# Nanobody substitutions against a Clostridium intestinale DUF3343 protein

The target was the DUF3343 domain-containing protein from Clostridium intestinale.

Target sequence: MKIAYIVVFYSNSECLQLFKILKNKEFDISMIATPCTITAGCSRAIEFTENDLDKVIEEIKSNSIRIRNVYKRVINGKSLRYVLVKI

Starting nanobody, numbered sequentially along the chain: QVQLVESGGGLVQAGGSLRLSCAASGSIFNIYDMGWYRQAPGKERELVAAIYFLDITEYADSVKGRFTISRDNAKNTVYLQMNSLKPEDTAVYYCNFKGVDEDGPRITEYSYWGKGTPVTVSS

A model of the two together, with the target as the first chain:
């Protein structure tokens, strides 16, 4: 079972802002298209590993970056689903 | 069907205060954003204040330092404390909740609007 997290944004500029911060701090992140199954429209998102959730949340808070929401991506064999992260 | 219900509006003298509340009438789940918007006659609806993920807030420049957004997630309620009111704050105020429906295997985002509460600030 593979677990990752996806940060979804209102604007690409906010996405790029967080991406730069996390890259400069050497987080293992990828920029992806927001998955169509989330129905969030055509936007960019940031994917990161499950072990970094608390650290990424801390960076979002400390830099006061507006985000739309965070989803947990769960891949179990051929099954894929997203779950809203509630904080 | 979910409806958002604003309360706390009315007529107030300039320099006064009002506290707006907005709560859902019905079952609503997985709210991630709450906000307040306003619309004066002949003008476009504008953001007043929003509260986002991790309680990160945004305010229109015209209300910073005077208005405070807060929420009670247990009650699915958002508040707007409006202090030092000015005639320019006269408008109909609307609340907005955004969230996700997780009924079944798909996630569908929703955006619900209140019907509005009038606020009039007299000079």
């Amino acid at each position: 079972m593979k677990i990752a997290y996806i940060v979804v944004f209102y604007s690409n500029s906010e996405c790029l802002q967080l991406f730069k911060i996390l890259k400069n701090k050497e987080f293992d992140i990828s920029m992806i298209a927001t998955p169509c199954t989330i129905t969030a429209g055509c936007s960019r998102a940031i994917e990161f590993t499950e072990n970094d959730l608390d650290k990424v949340i801390e960076e979002i808070k400390s830099n006061s970056i507006r985000i739309r929401n965070v989803y947990k991506r769960v891949i179990n064999g051929k099954s894929l689903r997203y779950v809203l992260v509630k904080i | 069907q979910v409806q958002l219900v604003e309360s706390g509006g009315g007529l107030v003298q300039a320099g006064g205060s009002l506290r707006l509340s907005c709560a859902a009438s019905g079952s609503i789940f997985n709210i991630y954003d709450m906000g307040w918007y306003r619309q004066a006659p002949g003008k476009e609806r504008e953001l007043v204040a929003a509260i986002y993920f991790l309680d990160i807030t945004e305010y229109a420049d015209s209300v910073k330092g005077r208005f405070t957004i807060s929420r009670d997630n247990a009650k699915n309620t958002v508040y707007l404390q409006m202090n030092s009111l000015k005639p320019e704050d006269t408008a109909v105020y609307y609340c907005n909740f955004k969230g996700v429906d997780e009924d079944g295997p798909r996630i569908t985002e929703y955006s619900y609007w209140g019907k509005g509460t009038p606020v009039t600030v007299s000079s």

All structures and binding effects here were predicted by building and assessing computer models of the interface, and none were measured.

## The nanobody's CDR loops

Round 1 put threonine in place of Tyr52 in CDR2 and valine in place of Ile107 in CDR3. The starting nanobody had no reliable docking position, so neither old residue had known contacts. The pair underperformed in silico and was dropped. Its placement was also uncertain, leaving no structural explanation and no way to separate the two substitutions.

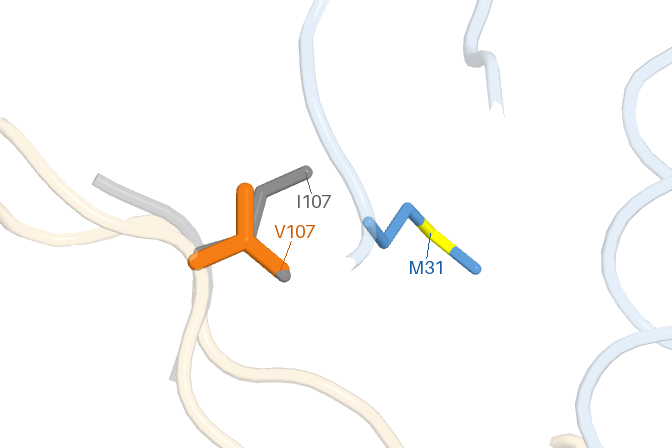
Valine in place of Ile107 near target Met31, with the old binder laid onto the new pose (old side chain gray, new one orange, target residues blue). Dashes in these pictures mark polar contacts in a single prediction; a bond that most other predictions lack is treated as absent in the text.

Round 2 tried glutamate in place of Pro105 in CDR3, another residue with no assignable contacts. Predicted binding was stronger, and this became the parent sequence for further substitutions. The nanobody now docked in a defined way, with Glu105 hydrogen bonded to target Ser79. That bond may have helped, as may releasing the loop from proline's backbone constraint.

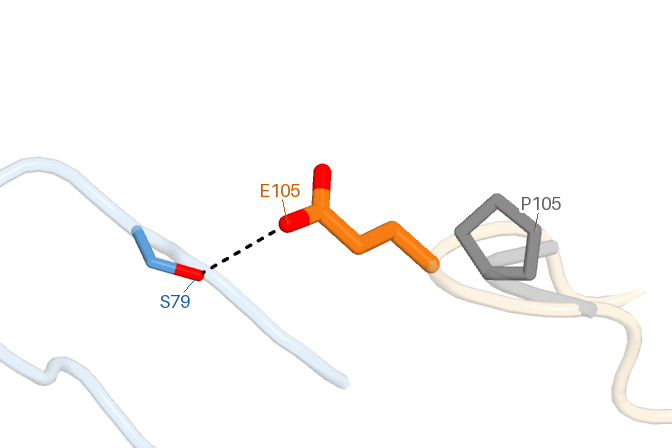
Glutamate in place of Pro105, shown with target Ser79.

In round 3, arginine went in place of Asn30, a CDR1 residue that lay against target Leu84 and Lys86 and hydrogen bonded to the lysine. The variant scored far below the parent sequence and was discarded. It could not be placed reliably. A long, positive side chain was probably a poor neighbor for a lysine.

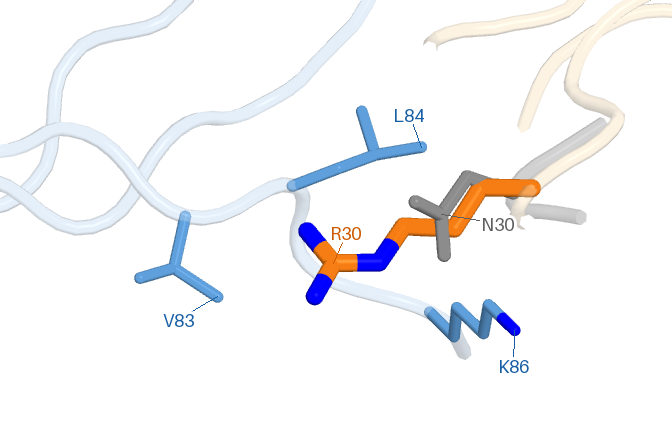
Arginine in place of Asn30, shown with target Val83, Leu84 and Lys86.

## Around target Arg66 and Arg68

Round 4 placed aspartate in place of Tyr52, which in the parent sequence rested on target Tyr10 and Arg66 and hydrogen bonded to the arginine. This was predicted to weaken binding, so tyrosine stayed. No dependable binding mode emerged. Aspartate can pair with arginine, but it presumably could not replace the reach and flat packing surface of a ring.

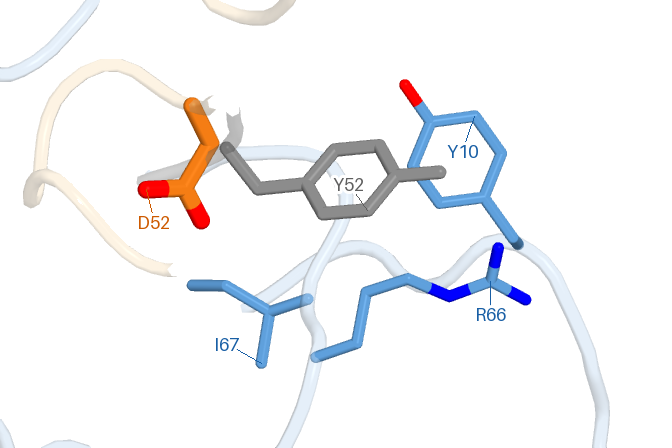
Aspartate in place of Tyr52 near target Tyr10, Arg66 and Ile67, with the variant laid onto the earlier design's pose.

Round 5 combined asparagine in place of Tyr52 with isoleucine in place of Phe53. Tyr52 had the contacts just described, while Phe53 sat against target Ile57, Ile67, Val70 and Ile87. Predicted binding was much weaker, and neither substitution was kept. The docking became uncertain. Losing the ring at 52 could have been enough, so this said little about isoleucine at 53 by itself.

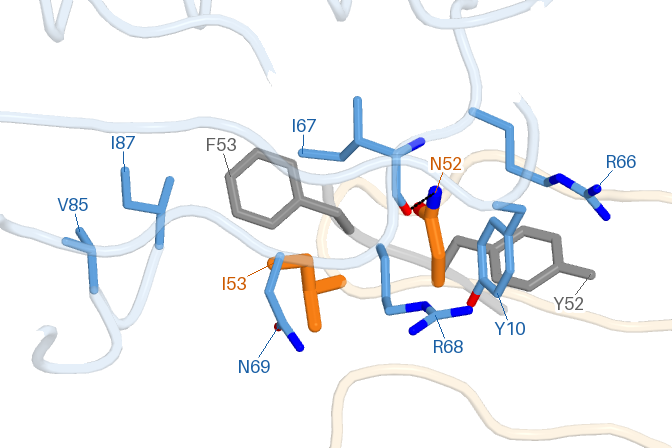
Asparagine in place of Tyr52 and isoleucine in place of Phe53, shown with target residues including Tyr10, Arg66, Ile67 and Ile87.

Round 6 tested tyrosine in place of Glu109 in CDR3. The glutamate formed a salt bridge with target Arg68 and a hydrogen bond with target Tyr71, both on strands. The variant underperformed by a wide margin in silico and was set aside. It had no trustworthy pose, plausibly because a bulky, neutral ring could not supply the countercharge for Arg68.

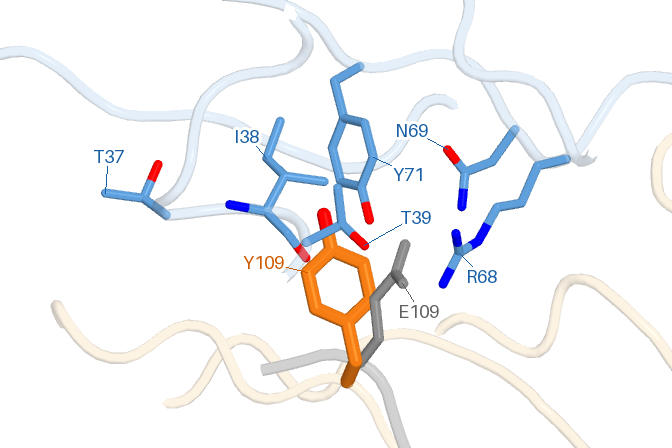
Tyrosine in place of Glu109 near target Ile38, Arg68 and Tyr71, with the variant laid onto the earlier design's pose.

## CDR1 and CDR3 near target Leu84

Round 7 introduced serine in place of Asn30, the residue touching target Leu84 and hydrogen bonding to Lys86. It outperformed the parent sequence in silico and replaced it. Ser30 kept the hydrogen bond but gave up the packing. Elsewhere, nanobody Glu102 came against target Leu84, while nanobody Ile107 gained contact with target Ile38 and a backbone-to-backbone hydrogen bond with Thr37. The benefit may therefore have come from a better seated CDR3 more than from serine's own contacts.

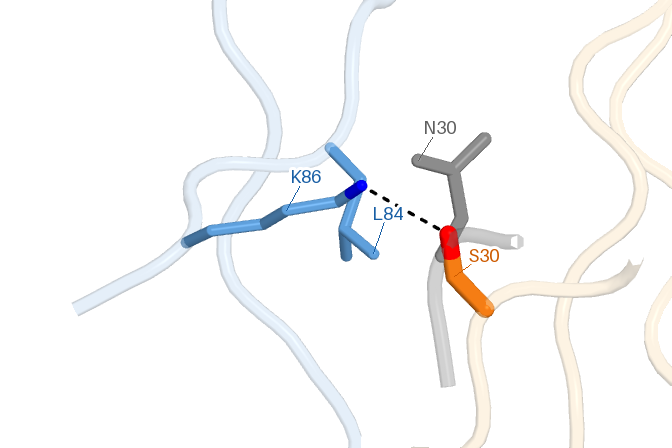
Serine in place of Asn30, shown with target Leu84 and Lys86.

Round 8 used alanine in place of Gly99, a CDR3 residue with no consistent target contact. The substitution was predicted to strengthen binding and was carried forward. Ala99 made no regular contact either, and the hydrogen bond from nanobody Glu109 to target Tyr71 disappeared. The contacts did not explain the gain, though alanine restricts the backbone more than glycine and may have steadied the loop.

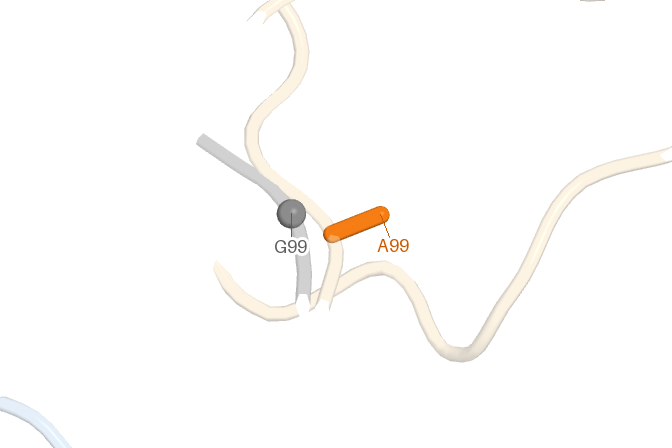
Alanine in place of Gly99, with no target residue close enough to be drawn.

For round 9, phenylalanine went in place of Glu102, which only grazed target Tyr82, Val83, Leu84 and Lys86. This scored well below the parent sequence, so glutamate remained. The model no longer gave a clear placement. Such light contacts hardly accounted for the loss, but the ring may have been too bulky, or the negative charge may have been useful near Lys86.

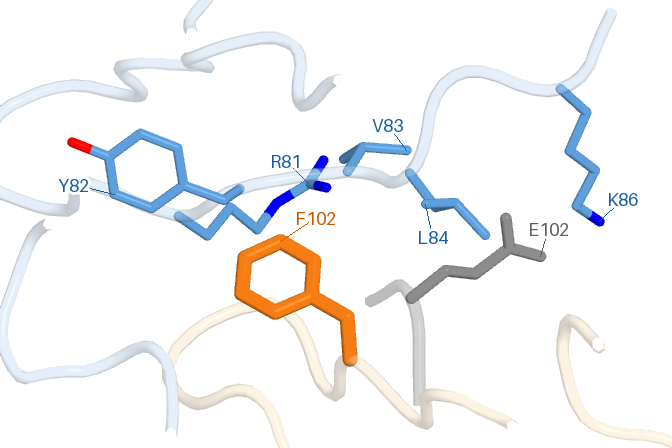
Phenylalanine in place of Glu102 near target Tyr82, Val83, Leu84 and Lys86, with the variant laid onto the earlier design's pose.

## CDR2 and the target's hydrophobic patch

Round 10 paired asparagine in place of Ser30 with leucine in place of Phe53. The serine hydrogen bonded to target Lys86, and the phenylalanine contacted target Ile57, Ile67, Val70 and Ile87. Predicted binding was much stronger, and both substitutions entered the parent sequence.

Asn30 lay against target Leu84 without the Lys86 bond. Leu53 kept target Ile67 and Ile87, lost Ile57 and Val70, and added Asn69, while nanobody Tyr32 gained packing against target Arg68. A smaller hydrophobic residue at 53 may have let the loops settle more closely. Serine's earlier advantage at 30 made leucine the tempting explanation, but the background had changed, and neither substitution was tested alone in it.

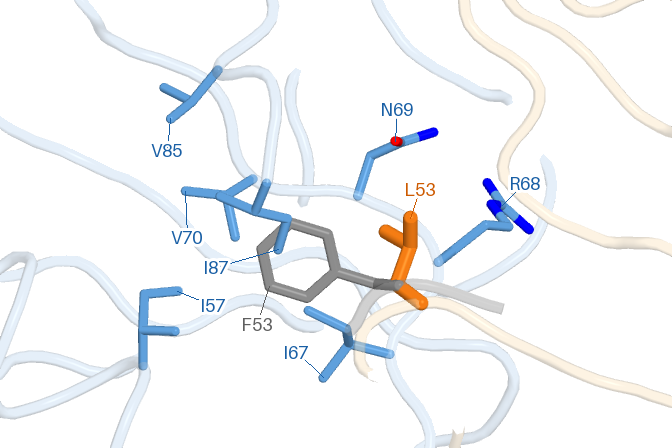
Leucine in place of Phe53, shown with target residues including Ile57, Ile67, Asn69, Val70 and Ile87.

Round 11 put glycine in place of Tyr52, which still packed against target Tyr10 and Arg66 and hydrogen bonded to the latter. The substitution was predicted to weaken binding sharply and was not kept. The nanobody's position became unresolved. Removing the side chain probably left a gap beside both target residues and may also have loosened CDR2.

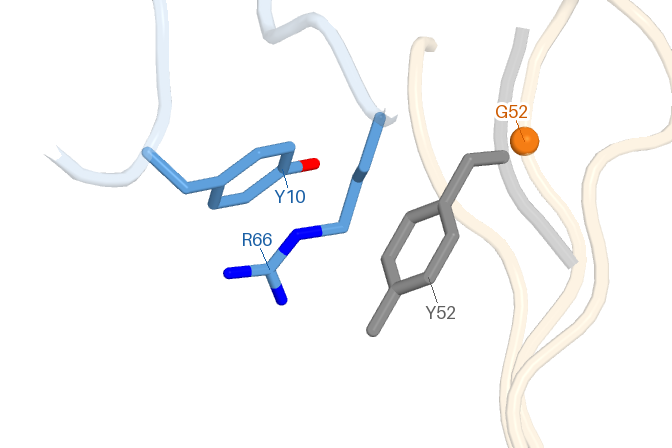
Glycine in place of Tyr52 near target Tyr10 and Arg66, with the variant laid onto the earlier design's pose.

Round 12 tried valine in place of Leu54. This CDR2 leucine touched Ile57, Ile60 and Lys61 on a target helix, along with target Ile87. The variant scored far below the parent sequence, and leucine stayed. Val54 retained only the Lys61 contact. Although valine is hydrophobic too, it was apparently too short to reach the three isoleucines.

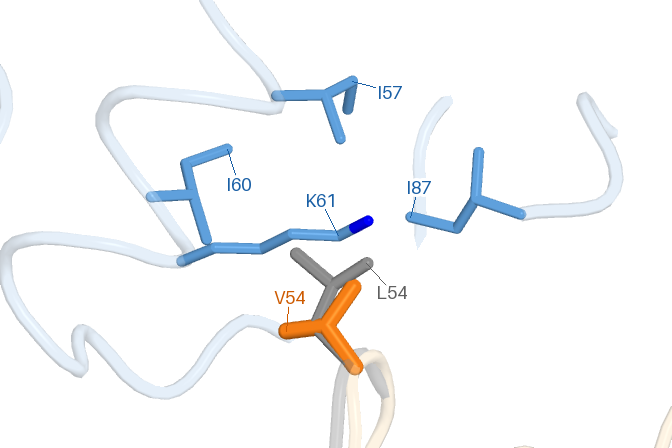
Valine in place of Leu54, shown with target Ile57, Ile60, Lys61 and Ile87.

## The contacts with target Tyr10, Arg66 and Arg68

Round 13 brought together glutamine in place of Tyr52 and arginine in place of Glu109. The tyrosine engaged target Tyr10 and Arg66, and the glutamate formed the salt bridge with target Arg68. The pair underperformed badly in silico and was dropped. No convincing docking remained. Losing the ring and setting a positive charge opposite Arg68 could each have hurt, but their shares could not be separated.

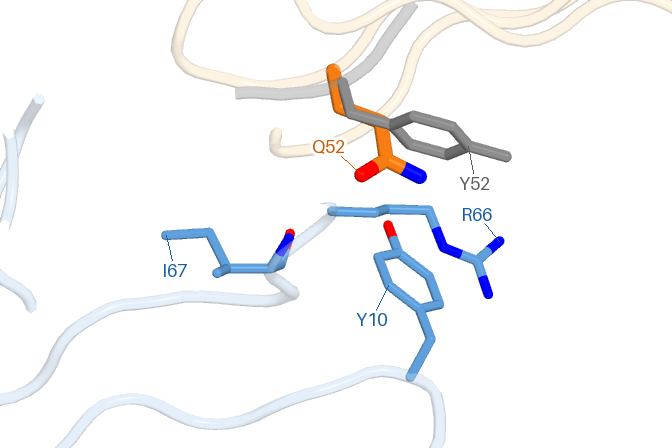
Glutamine in place of Tyr52 near target Tyr10, Arg66 and Ile67, with the variant laid onto the earlier design's pose.

In round 14, aspartate went in place of Glu109, the salt bridge partner of target Arg68. Predicted binding was about the same, and the parent sequence stood. Asp109 formed the same bridge despite being one carbon shorter, suggesting that charge mattered more here than exact length.

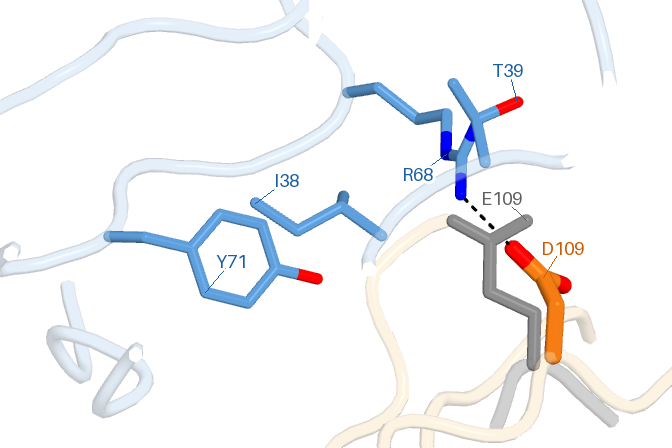
Aspartate in place of Glu109, shown with target Ile38, Thr39, Arg68 and Tyr71.

Round 15 tested phenylalanine in place of Tyr52, whose contacts were still the packing against target Tyr10 and Arg66 and the hydrogen bond to Arg66. It scored roughly level with the parent sequence, which was retained. Phe52 preserved the packing without the hydrogen bond. Together with the nonaromatic variants, this suggested that the ring did the work and the hydroxyl added little.

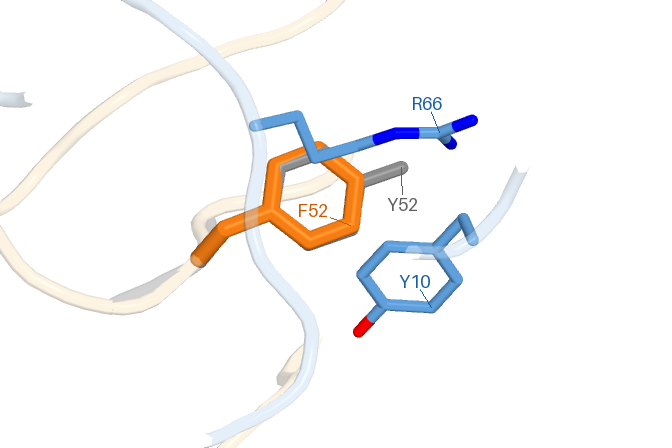
Phenylalanine in place of Tyr52, shown with target Tyr10 and Arg66.

Round 16 put histidine in place of Tyr32, a CDR1 residue lying against target Tyr10, Arg68 and Asn69. Predicted binding was weaker, so tyrosine was kept. His32 still touched Asn69 and hydrogen bonded to Tyr10, but no longer packed against Tyr10 or Arg68. The new bond evidently did not make up for the surface covered by the larger ring.

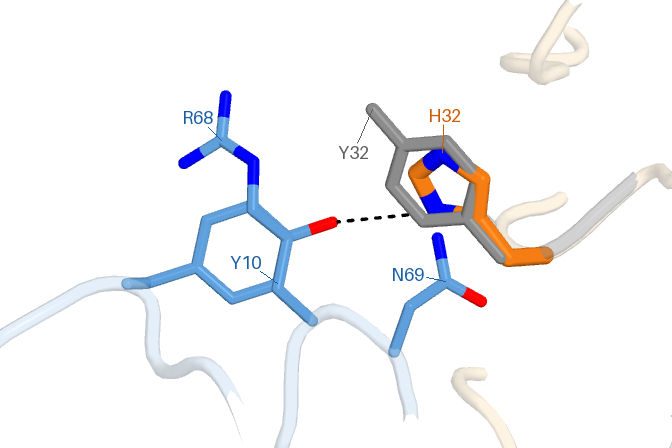
Histidine in place of Tyr32, shown with target Tyr10, Arg68 and Asn69.

## The interface as a whole

The best design came from round 10. It carried leucine in place of Phe53, alanine in place of Gly99 and glutamate in place of Pro105, with position 30 back at asparagine. It scored far above the starting nanobody and had a confidently modelled interface.

Best sequence: QVQLVESGGGLVQAGGSLRLSCAASGSIFNIYDMGWYRQAPGKERELVAAIYLLDITEYADSVKGRFTISRDNAKNTVYLQMNSLKPEDTAVYYCNFKAVDEDGERITEYSYWGKGTPVTVSS

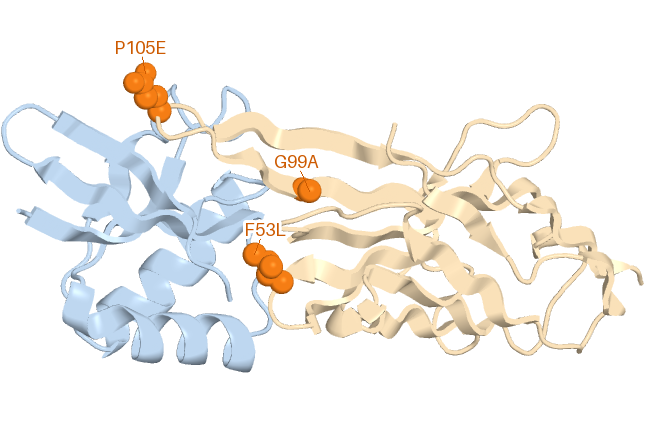
The whole final complex, with the target pale blue, the nanobody pale orange and side chains that differ from the start as orange spheres.

For this target, the predictions favored an aromatic ring at nanobody position 52, either tyrosine or phenylalanine, against target Tyr10 and Arg66. They favored tyrosine over histidine at 32, and glutamate or aspartate at 109 opposite target Arg68. The target's isoleucine-rich patch was best served by leucine at 54 and, with the caveat of a paired substitution, leucine at 53.

Position 30 suited a small, neutral polar residue. Ala99 and Glu105 were favored although neither held a steady target contact in the best design, so they may have acted through CDR3's shape. That loop met target Leu84 through Val100 and Glu102, and target Thr37, Ile38 and Tyr71 through Ile107. Nanobody Asp33 hydrogen bonded to target Tyr10, Ile56 touched target Ser64 and Ile65, and Glu58 formed a salt bridge with target Arg66, but those three positions were never varied.

The predictions argued against removing the ring at 52, shortening the side chain at 54, giving up the negative charge at 109, or placing arginine at 30 or phenylalanine at 102.